The target was the topology modulation protein from Roseibium.

Target sequence: MLAGTPKLKIAVIGSPGSGKTYLAHLLADALCLPLYSLDSLYFDKNWEEPTWQDWSARHDKLLTRPCWIIEGNNLPTLKNRVAASDIVVLFDLPPWLCCLRILRRWIRYRHDPRPGMPEGCTERLDLPFLMRAWKYRTLYLPFCTETCRQHLPDERIVVIRKKSELPHALKTISSLSGVECSASPQFQSGI

Starting nanobody, numbered sequentially along the chain: QVQLQESGGGSVQAGGSLRLSCVASGSTSNIFLMDWYRQAPGKQRELVAGIADDGDTLYGDFVKGRFTISRDNAKNTVYLQMDSLKPEDTAVYYCAAISSRPGYGEDGYWGHGTQVTVSS

Structure prediction before any mutation:
């Protein structure tokens, strides 16, 4: 068995502000898996709006790779992504906490702009973005949960309801994957 | 933006049937999922049924085959056929829709609700 490249496919889904991207990076480092962000795959520099068929084809082609972590929601492609996954990580955090994290990130960026921030990067604080985080648990999560249940046994669905559960979730995922975590993840308050 | 209009609610005797309709209007081209939720007095709003644009469906556990969701994409309309109604099904029924664009951003919308009353 080749070290550092297990045949493992992990989907990470959850609200904006939930910490799913942070966990996805920690998993990629610990398991030596390639990480793909759905938002980054869509927002390439060309900004051509693909047809739904074009996007679905690109997404489904990604699933054929031997291993991956895919982070993102994109509900229309979720069924195929979950069906191809060995493990799904689902963030079910309270909406008020997700919104608070979005606000805290915006405030910190606003008061102390980081030198490495790209020009043209607009503020991410707008009402629709907060409304998505606020509504996630009621409108989005039931569909995500049922899709996961239809394709995976409960042992393969890792639900995170509190930030304090992240260390245990990482251990659970490592145990399910059969890959020893080679470095302890560092959980930081700066989201 | 998306507006949702429910219809078909009303009063019915136990064991009867009702068919709810929800018409979506506005920016409907990216609607992926249309759902029905219900909320009885003093209870939390709960998922009844949902249908994706490819026809894939989901149902709440309490439905037990009594309700059927369907969708007419040409009319941007979702239906909930409710059979074998029980007094426990008395609630306000809300239509919901989720739009999705590739790469970023799902938006969720609620209808105003329609009352369903099942008398014994």
């Amino acid at each position: 068995m080749l070290a550092g490249t297990p045949k493992l496919k992990i989907a990470v889904i959850g609200s904006p502000g939930s910490g799913k991207t942070y966990l996805a990076h920690l998993l990629a480092d610990a398991l030596c898996l390639p990480l793909y962000s759905l938002d980054s795959l869509y927002f390439d520099k060309n900004w051509e709006e693909p047809t739904w068929q074009d996007w679905s084809a690109r997404h489904d082609k990604l699933l054929t790779r031997p291993c991956w972590i895919i982070e993102g929601n994109n509900l229309p492609t979720l069924k195929n992504r979950v069906a191809a996954s060995d493990i799904v990580v689902l963030f079910d955090l309270p909406p008020w906490l997700c919104c608070l994290r979005i606000l805290r990130r915006w405030i910190r960026y606003r008061h102390d702009p980081r030198p490495g921030m790209p020009e043209g990067c607009t503020e991410r604080l707008d009402l629709p973005f907060l409304m998505r985080a606020w509504k996630y648990r009621t409108l989005y999560l039931p569909f995500c949960t049922e899709t996961c249940r239809q394709h995976l046994p409960d042992e393969r669905i890792v639900v995170i309801r509190k930030k304090s559960e992240l260390p245990h979730a990482l251990k659970t995922i490592s145990s399910l994957s059969g890959v020893e975590c080679s470095a302890s993840p560092q959980f930081q308050s700066g989201i | 933006q998306v507006q949702l209009q429910e219809s078909g609610g009303g009063s019915v005797q136990a064991g009867g049937s009702l068919r709810l309709s929800c018409v979506a209007s506005g920016s409907t081209s990216n609607i992926f999922l249309m759902d029905w939720y219900r909320q009885a007095p003093g209870k939390q709003r709960e998922l009844v049924a949902g249908i994706a644009d490819d026809g894939d469906t989901l149902y709440g556990d309490f439905v037990k085959g009594r309700f059927t969701i369907s969708r007419d994409n040409a009319k941007n309309t979702v239906y909930l056929q409710m059979d074998s109604l029980k007094p426990e099904d008395t609630a306000v029924y809300y239509c919901a829709a989720i739009s999705s664009r590739p790469g970023y951003g799902e938006d969720g919308y609620w209808g105003h609700g329609t009352q369903v009353t099942v008398s014994s």

All structures and binding effects described here were computed, and none was measured in an experiment.

## Mutant 1: p.Gly105Pro

Gly105, in the binder's CDR3, only grazed target Arg132. Introduced into the template (the best design so far), p.Gly105Pro produced no net change in predicted binding, and it was not kept. The proline rested against target Phe43 and Arg132. Binder Pro102 traded target Tyr42 for Pro50, and binder Asp107 lost its salt bridge to Arg132, so gains and losses may have cancelled.

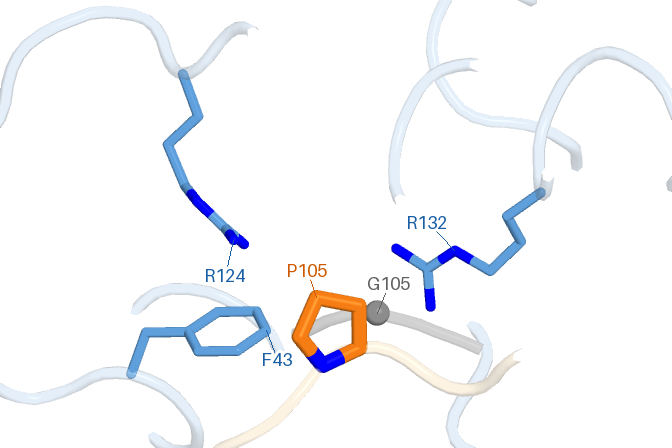
Close-up of p.Gly105Pro with target Phe43, Arg124 and Arg132, showing the old side chain in gray, the new one in orange and target residues in blue. Throughout, dashed lines are the polar contacts of just the one model drawn; the text counts only contacts that most of the models share.

## Mutant 2: p.Ile98Arg

Binder Ile98, in CDR3, lay against target Leu75, Leu139 and Tyr140. For p.Ile98Arg, the computed verdict was strongly unfavorable. The mutant could not be placed reliably on the target. Burying a charge costs it the water that stabilizes it, and this largely hydrophobic patch probably offered arginine nothing in return.

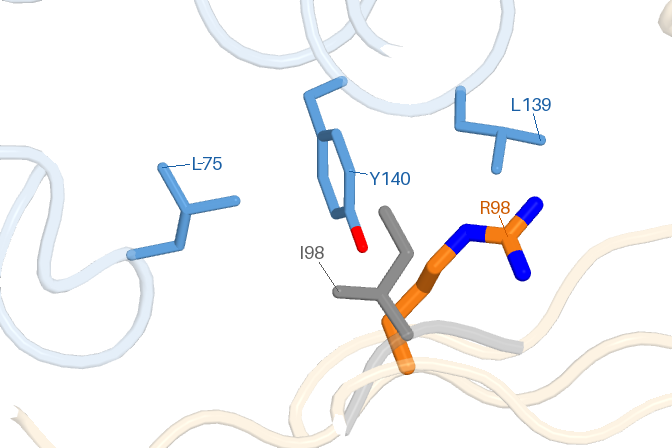
Close-up of p.Ile98Arg with target Leu75, Leu139 and Tyr140.

## Mutant 3: p.Leu58Met

Leu58, in the binder's CDR2, leaned on Phe143 and Glu146 of a target helix. After p.Leu58Met, the binder was predicted to bind more tightly, and this mutant became the template. Methionine touched the same residues, and its flexible, unbranched chain may have fitted them better. In CDR3, Pro102 also reached target Pro50, and the Tyr104 backbone formed a hydrogen bond to target Arg132, so the benefit need not have been local.

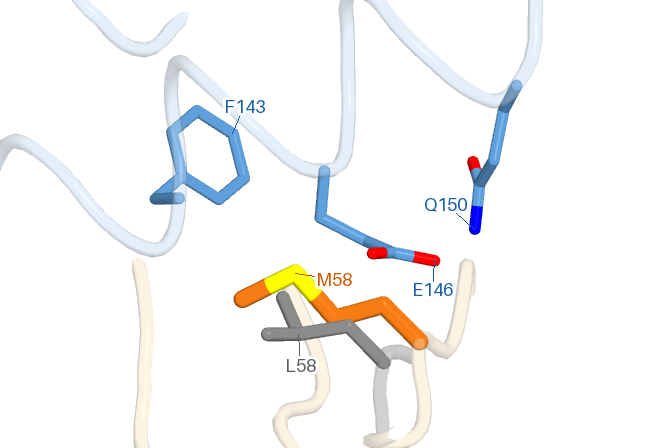
Close-up of p.Leu58Met with target Phe143, Glu146 and Gln150.

## Mutant 4: p.Gly108Ala

The backbone of binder Gly108, in CDR3, hydrogen-bonded to target Lys135 and Tyr140. When p.Gly108Ala was put into the template, modelled affinity fell. Alanine lost those bonds and only brushed target Leu139 and Tyr140. Binder Ile98 also parted from Leu139, and the binder's Glu106 backbone lost a hydrogen bond to target Arg132. Even a methyl group seemed enough to hinder the backbone's close approach.

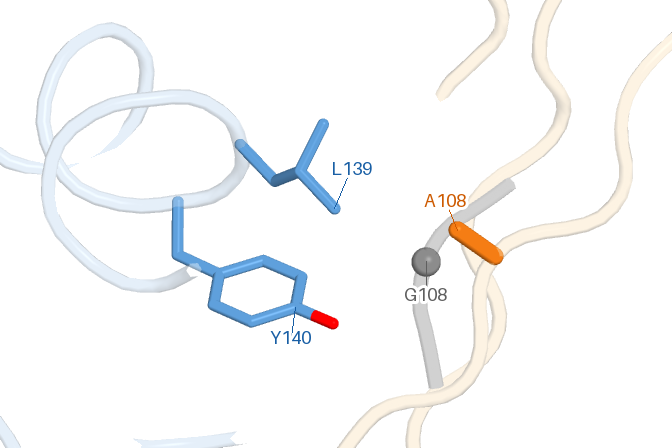
Close-up of p.Gly108Ala with target Leu139 and Tyr140.

## Mutant 5: p.Glu106Tyr

Binder Glu106, in CDR3, hydrogen-bonded to the backbone of target Leu75 and nestled against Leu75 and Tyr140, while its own backbone bonded to target Arg132. What p.Glu106Tyr did was sharply reduce predicted binding. Tyrosine hydrogen-bonded to target Asn73 and touched Leu75, Arg132 and Tyr140, and binder Leu47 reached target Glu146. However, glutamate's hydrogen bonds were gone, and binder Ile98, Ser100 and Pro102 lost contact with target Leu139, Pro76 and Pro50, respectively. The ring probably displaced the loop while removing a polar anchor.

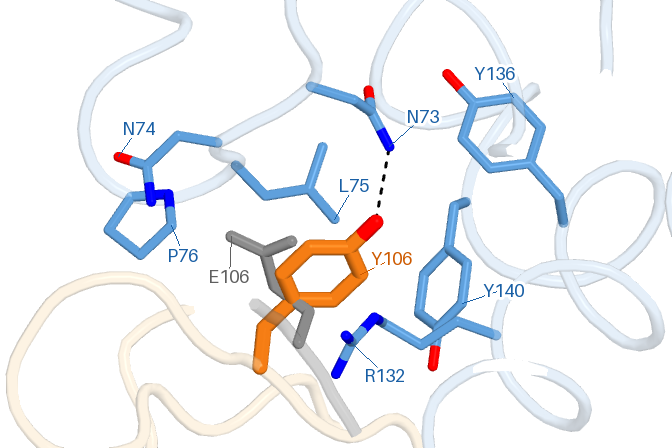
Close-up of p.Glu106Tyr with target Asn73, Asn74, Leu75, Pro76, Arg132, Tyr136 and Tyr140.

## Mutant 6: p.Arg101Met

Binder Arg101, in CDR3, had formed a salt bridge with target Glu49 in the starting design, but in this template it merely skimmed target Trp52. With p.Arg101Met, the binder was expected to be far looser than the template. Methionine made faint contact with target Tyr42, binder Pro102 left target Pro50, and binder Tyr104 lost its backbone bond to target Arg132. Arginine's sparse contacts did not explain so large an effect, though its charge may have mattered at longer range.

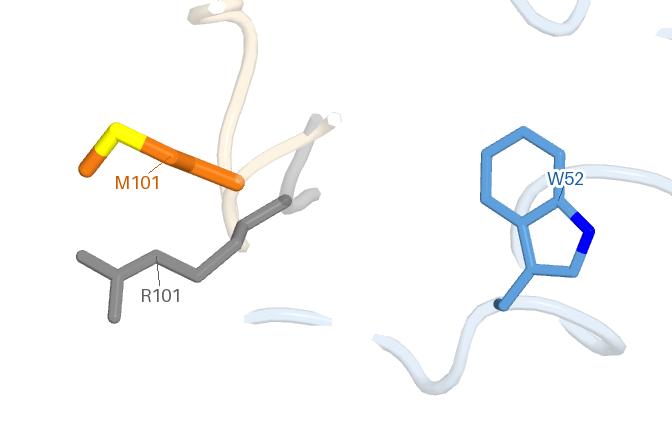
Close-up of p.Arg101Met with target Trp52.

## Mutant 7: p.Asp107Trp

Binder Asp107, in CDR3, sat at the fringe of target Arg132 and Tyr140. Introduced into the template, p.Asp107Trp produced a large loss in predicted binding. Tryptophan found target Pro128 and binder Tyr104 met target Phe43, but binder Pro102 and Glu106 lost their links to target Pro50 and Arg132, respectively. A small acid plausibly suited the neighborhood of Arg132, its salt-bridge partner in the starting design, better than a bulky neutral ring.

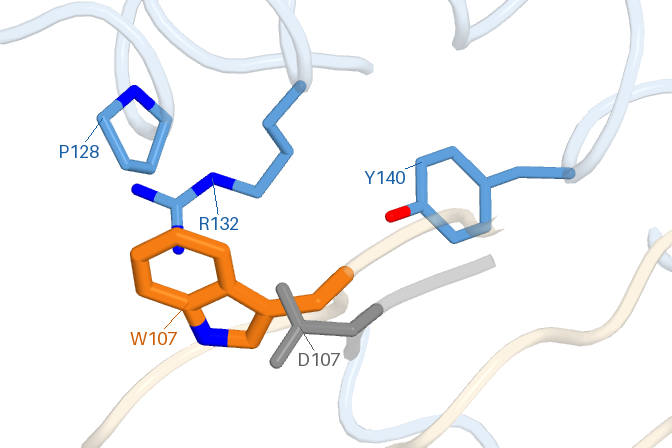
Close-up of p.Asp107Trp with target Pro128, Arg132 and Tyr140.

## Mutant 8: p.Gly103Ser

Binder Gly103, in the middle of CDR3, lightly touched target Tyr42 and Phe43. For p.Gly103Ser, the computed verdict was neutral, and the template stayed as it was. Serine's backbone hydrogen-bonded to target Tyr42 and Glu49, and the residue settled against Glu49, while binder Tyr104 lost its backbone bond to target Arg132. A small, uncharged side chain apparently fitted, with the new bonds offsetting the lost one.

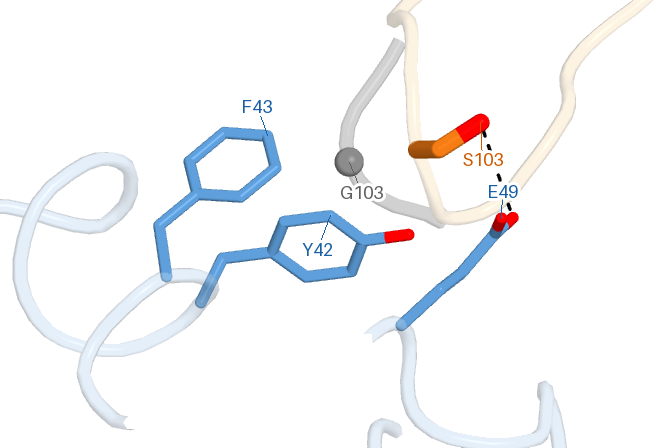
Close-up of p.Gly103Ser with target Tyr42, Phe43 and Glu49.

## Mutant 9: p.Gly108Ser

Binder Gly108 still held target Lys135 and Tyr140 through backbone hydrogen bonds. After p.Gly108Ser, the binder was predicted to bind more loosely. Serine made a hydrogen bond of its own to Lys135, but the backbone bonds disappeared, as did the contact of binder Pro102 with target Pro50. Taken with alanine, this suggested that the position favored having no side chain, whether polar or nonpolar.

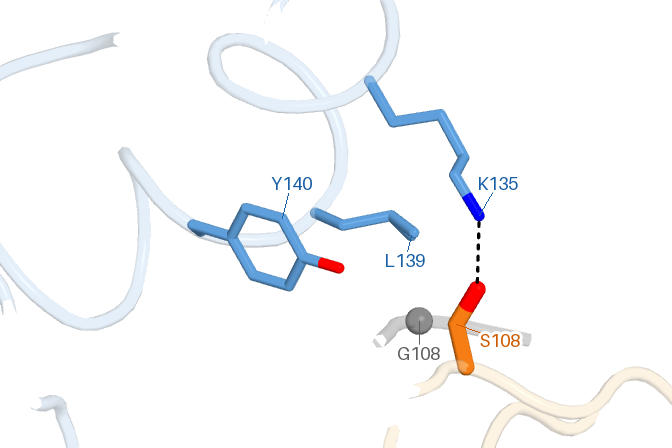
Close-up of p.Gly108Ser with target Lys135, Leu139 and Tyr140.

## Mutant 10: p.Ile98Thr

In this template, binder Ile98 rested on target Leu139 and Tyr140. When p.Ile98Thr was put into the binder, modelled affinity fell. Threonine kept only Tyr140. Elsewhere, binder Tyr104 gained target Phe43 and binder Pro102 lost target Pro50. Threonine branches like isoleucine but is shorter and more polar, so it probably covered the patch less well. Like the costlier arginine, it pointed to a preference for a hydrophobic side chain.

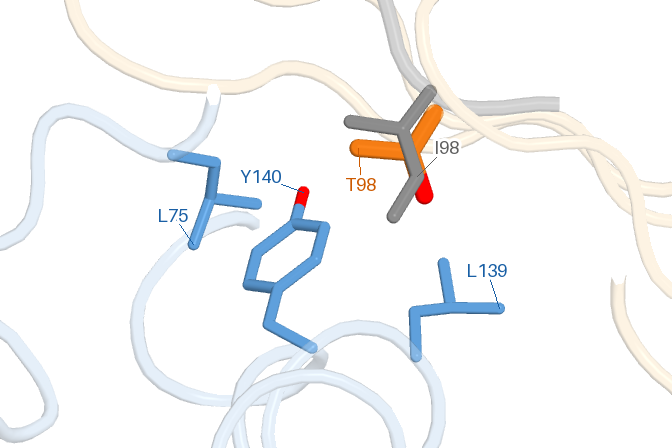
Close-up of p.Ile98Thr with target Leu75, Leu139 and Tyr140.

## Mutant 11: p.Gly103Asp

Binder Gly103 had only glancing contact with target Tyr42 and Phe43. What p.Gly103Asp did was greatly reduce predicted binding. No trustworthy arrangement of the complex emerged. Since serine had been tolerated, aspartate's extra bulk or its charge may have been responsible, with the target's acidic Glu49 and Asp126 as possible sources of repulsion.

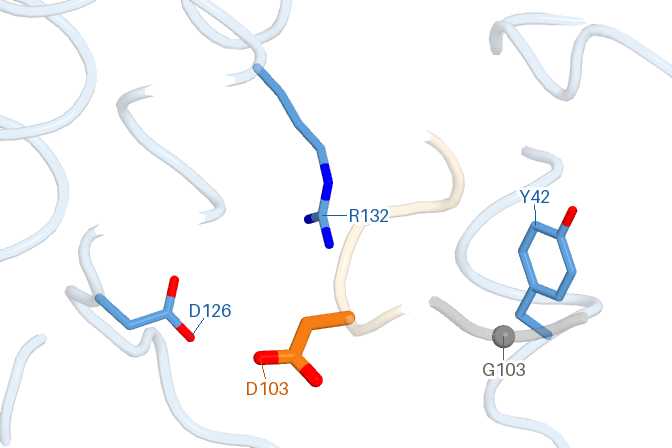
Close-up of p.Gly103Asp laid onto the earlier design's pose, with target Tyr42, Asp126 and Arg132.

## Mutant 12: p.Glu106Arg

Binder Glu106 lay against target Leu75 and Tyr140, with hydrogen bonds to the Leu75 backbone and to target Arg132. With p.Glu106Arg, the binder was expected to be much looser than the template. Its position on the target was too uncertain to assign contacts. Arginine cannot accept a hydrogen bond as a carboxylate does, and it would bring positive charge near Arg132. Along with tyrosine, it suggested a site fitted to glutamate's size and chemistry.

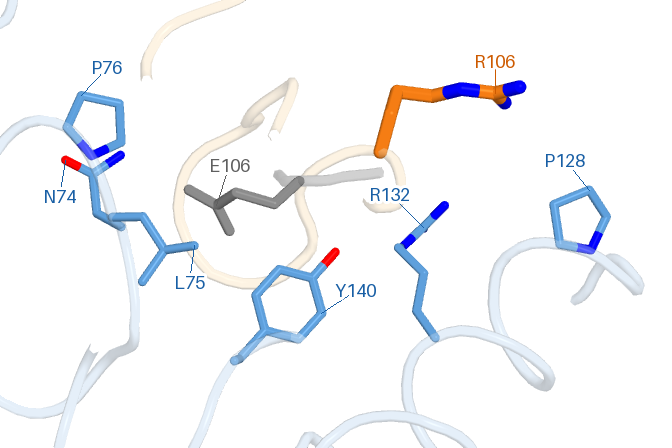
Close-up of p.Glu106Arg with target Asn74, Leu75, Pro76, Pro128, Arg132 and Tyr140.

## Mutant 13: p.Ser100Pro

Binder Ser100, in CDR3, touched target Pro76 and hydrogen-bonded through its backbone to target Trp52. Introduced into the template, p.Ser100Pro produced a steep loss in predicted binding. The modelling settled on no dependable binding mode. Proline restricts the backbone and lacks an amide hydrogen, so it may have bent the loop out of its binding shape.

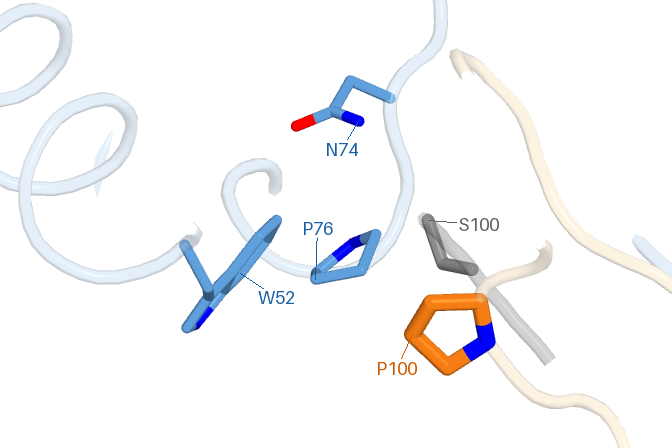
Close-up of p.Ser100Pro with target Trp52, Asn74 and Pro76.

## Mutant 14: p.Tyr104Gly

Binder Tyr104, in CDR3, engaged target Arg132 through a backbone hydrogen bond. For p.Tyr104Gly, the computed verdict was favorable, and this mutant, which retained Met58, became the template. The backbones of binder Gly104 and Arg101 now bonded to target Asn74, and Asn30 in CDR1 hydrogen-bonded to target Trp52. Shedding a little-used ring probably freed the loop to settle differently, although this also brought Arg101 near the like charge of Arg132.

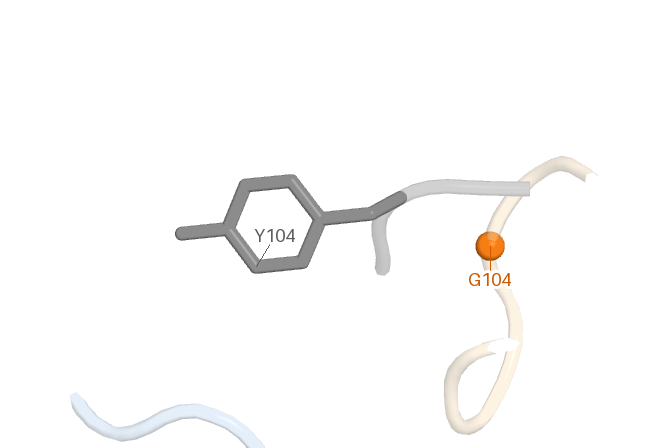
Close-up of p.Tyr104Gly, with no target residue near enough to be drawn.

## Mutant 15: p.Gly105Pro

In the new template, binder Gly105 again only grazed target Arg132. After p.Gly105Pro, the binder was predicted to bind about as before, and the change was not carried forward. Proline pressed against Arg132 and the binder's framework Leu47 met target Pro142, but binder Asn30 lost its bond to target Trp52. In both templates, this position seemed to accept a rigid residue without profiting from it.

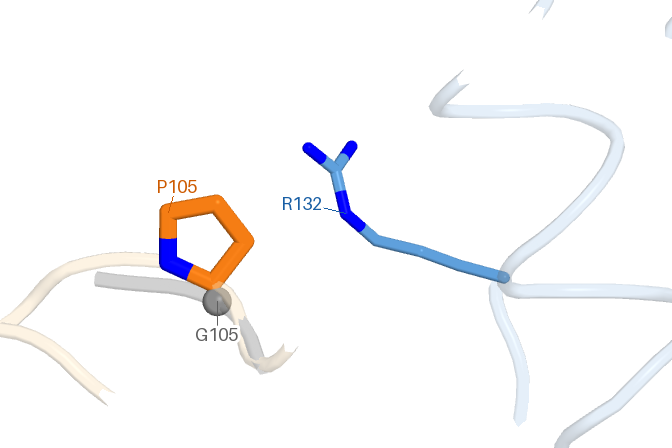
Close-up of p.Gly105Pro with target Arg132.

## Mutant 16: p.Gly103Tyr

Binder Gly103 now lay within light reach of target Leu38, Tyr42, Trp55 and Asn74. When p.Gly103Tyr was put into the template, modelled affinity fell sharply. Tyrosine lay against target Tyr42, Phe43 and Glu49. However, binder Asn30 and Arg101 lost their hydrogen bonds to target Trp52 and Asn74, respectively, and the binder's framework Tyr37 lost its packing against target Thr138. The ring probably found room only by shifting the binder, consistent with a position suited to small, neutral residues.

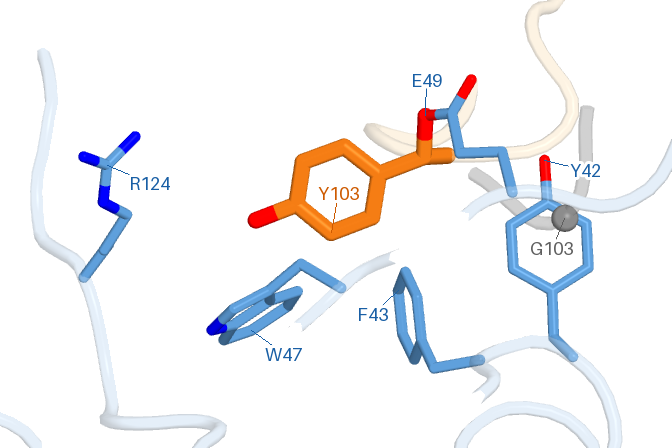
Close-up of p.Gly103Tyr with the old binder laid onto the new pose, showing target Tyr42, Phe43, Trp47, Glu49 and Arg124.

## What the predictions favored

The best design was mutant 14, p.Leu58Met/p.Tyr104Gly. It was predicted to bind far better than the starting nanobody, and its interface was modelled with confidence.

Final sequence: QVQLQESGGGSVQAGGSLRLSCVASGSTSNIFLMDWYRQAPGKQRELVAGIADDGDTMYGDFVKGRFTISRDNAKNTVYLQMDSLKPEDTAVYYCAAISSRPGGGEDGYWGHGTQVTVSS

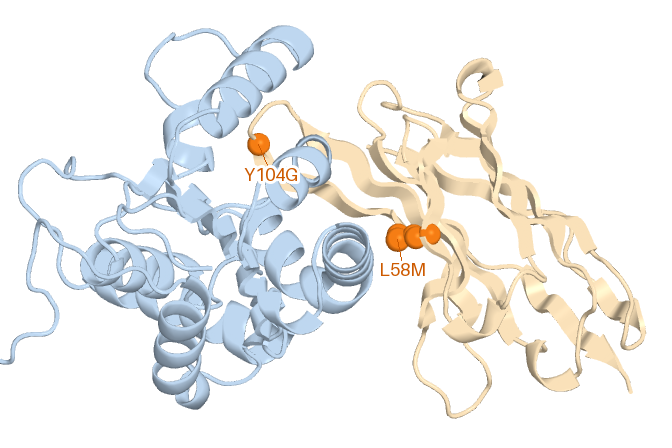
The final complex, with the target in pale blue, the binder in pale orange and side chains that differ from the start as orange spheres.

The predictions favored nonpolar cover for the target's Leu75, Pro76, Leu139, Tyr140 and Phe143. On the binder, Ile98 served Leu139 and Tyr140 better than a polar or charged residue, and Met58 was preferred to leucine beside Phe143. Binder Phe32, Leu33, Tyr37 and Trp110 completed this cover, and Pro102 fitted against target Pro50, Thr51, Trp52 and Trp55, though none of these binder positions was varied.

Acidic binder residues met the target's positive charges: Asp54 and Asp56, both untested, paired with Lys79, and Asp107 paired with Arg132. Binder Glu106 anchored CDR3 to the backbone of target Leu75, and Arg101 was strongly preferred to methionine for reasons that remained unclear.

The models also favored a CDR3 whose backbone could reach the target, with glycine at binder position 104 beside target Asn74, glycine at 108 beside target Lys135 and Tyr140, and a small, neutral residue at 103. They argued against proline at 100, even a small side chain at 108, aspartate at 103, arginine at 98 or 106, and aromatic rings at 103, 106 or 107, where new contacts came at the expense of existing ones.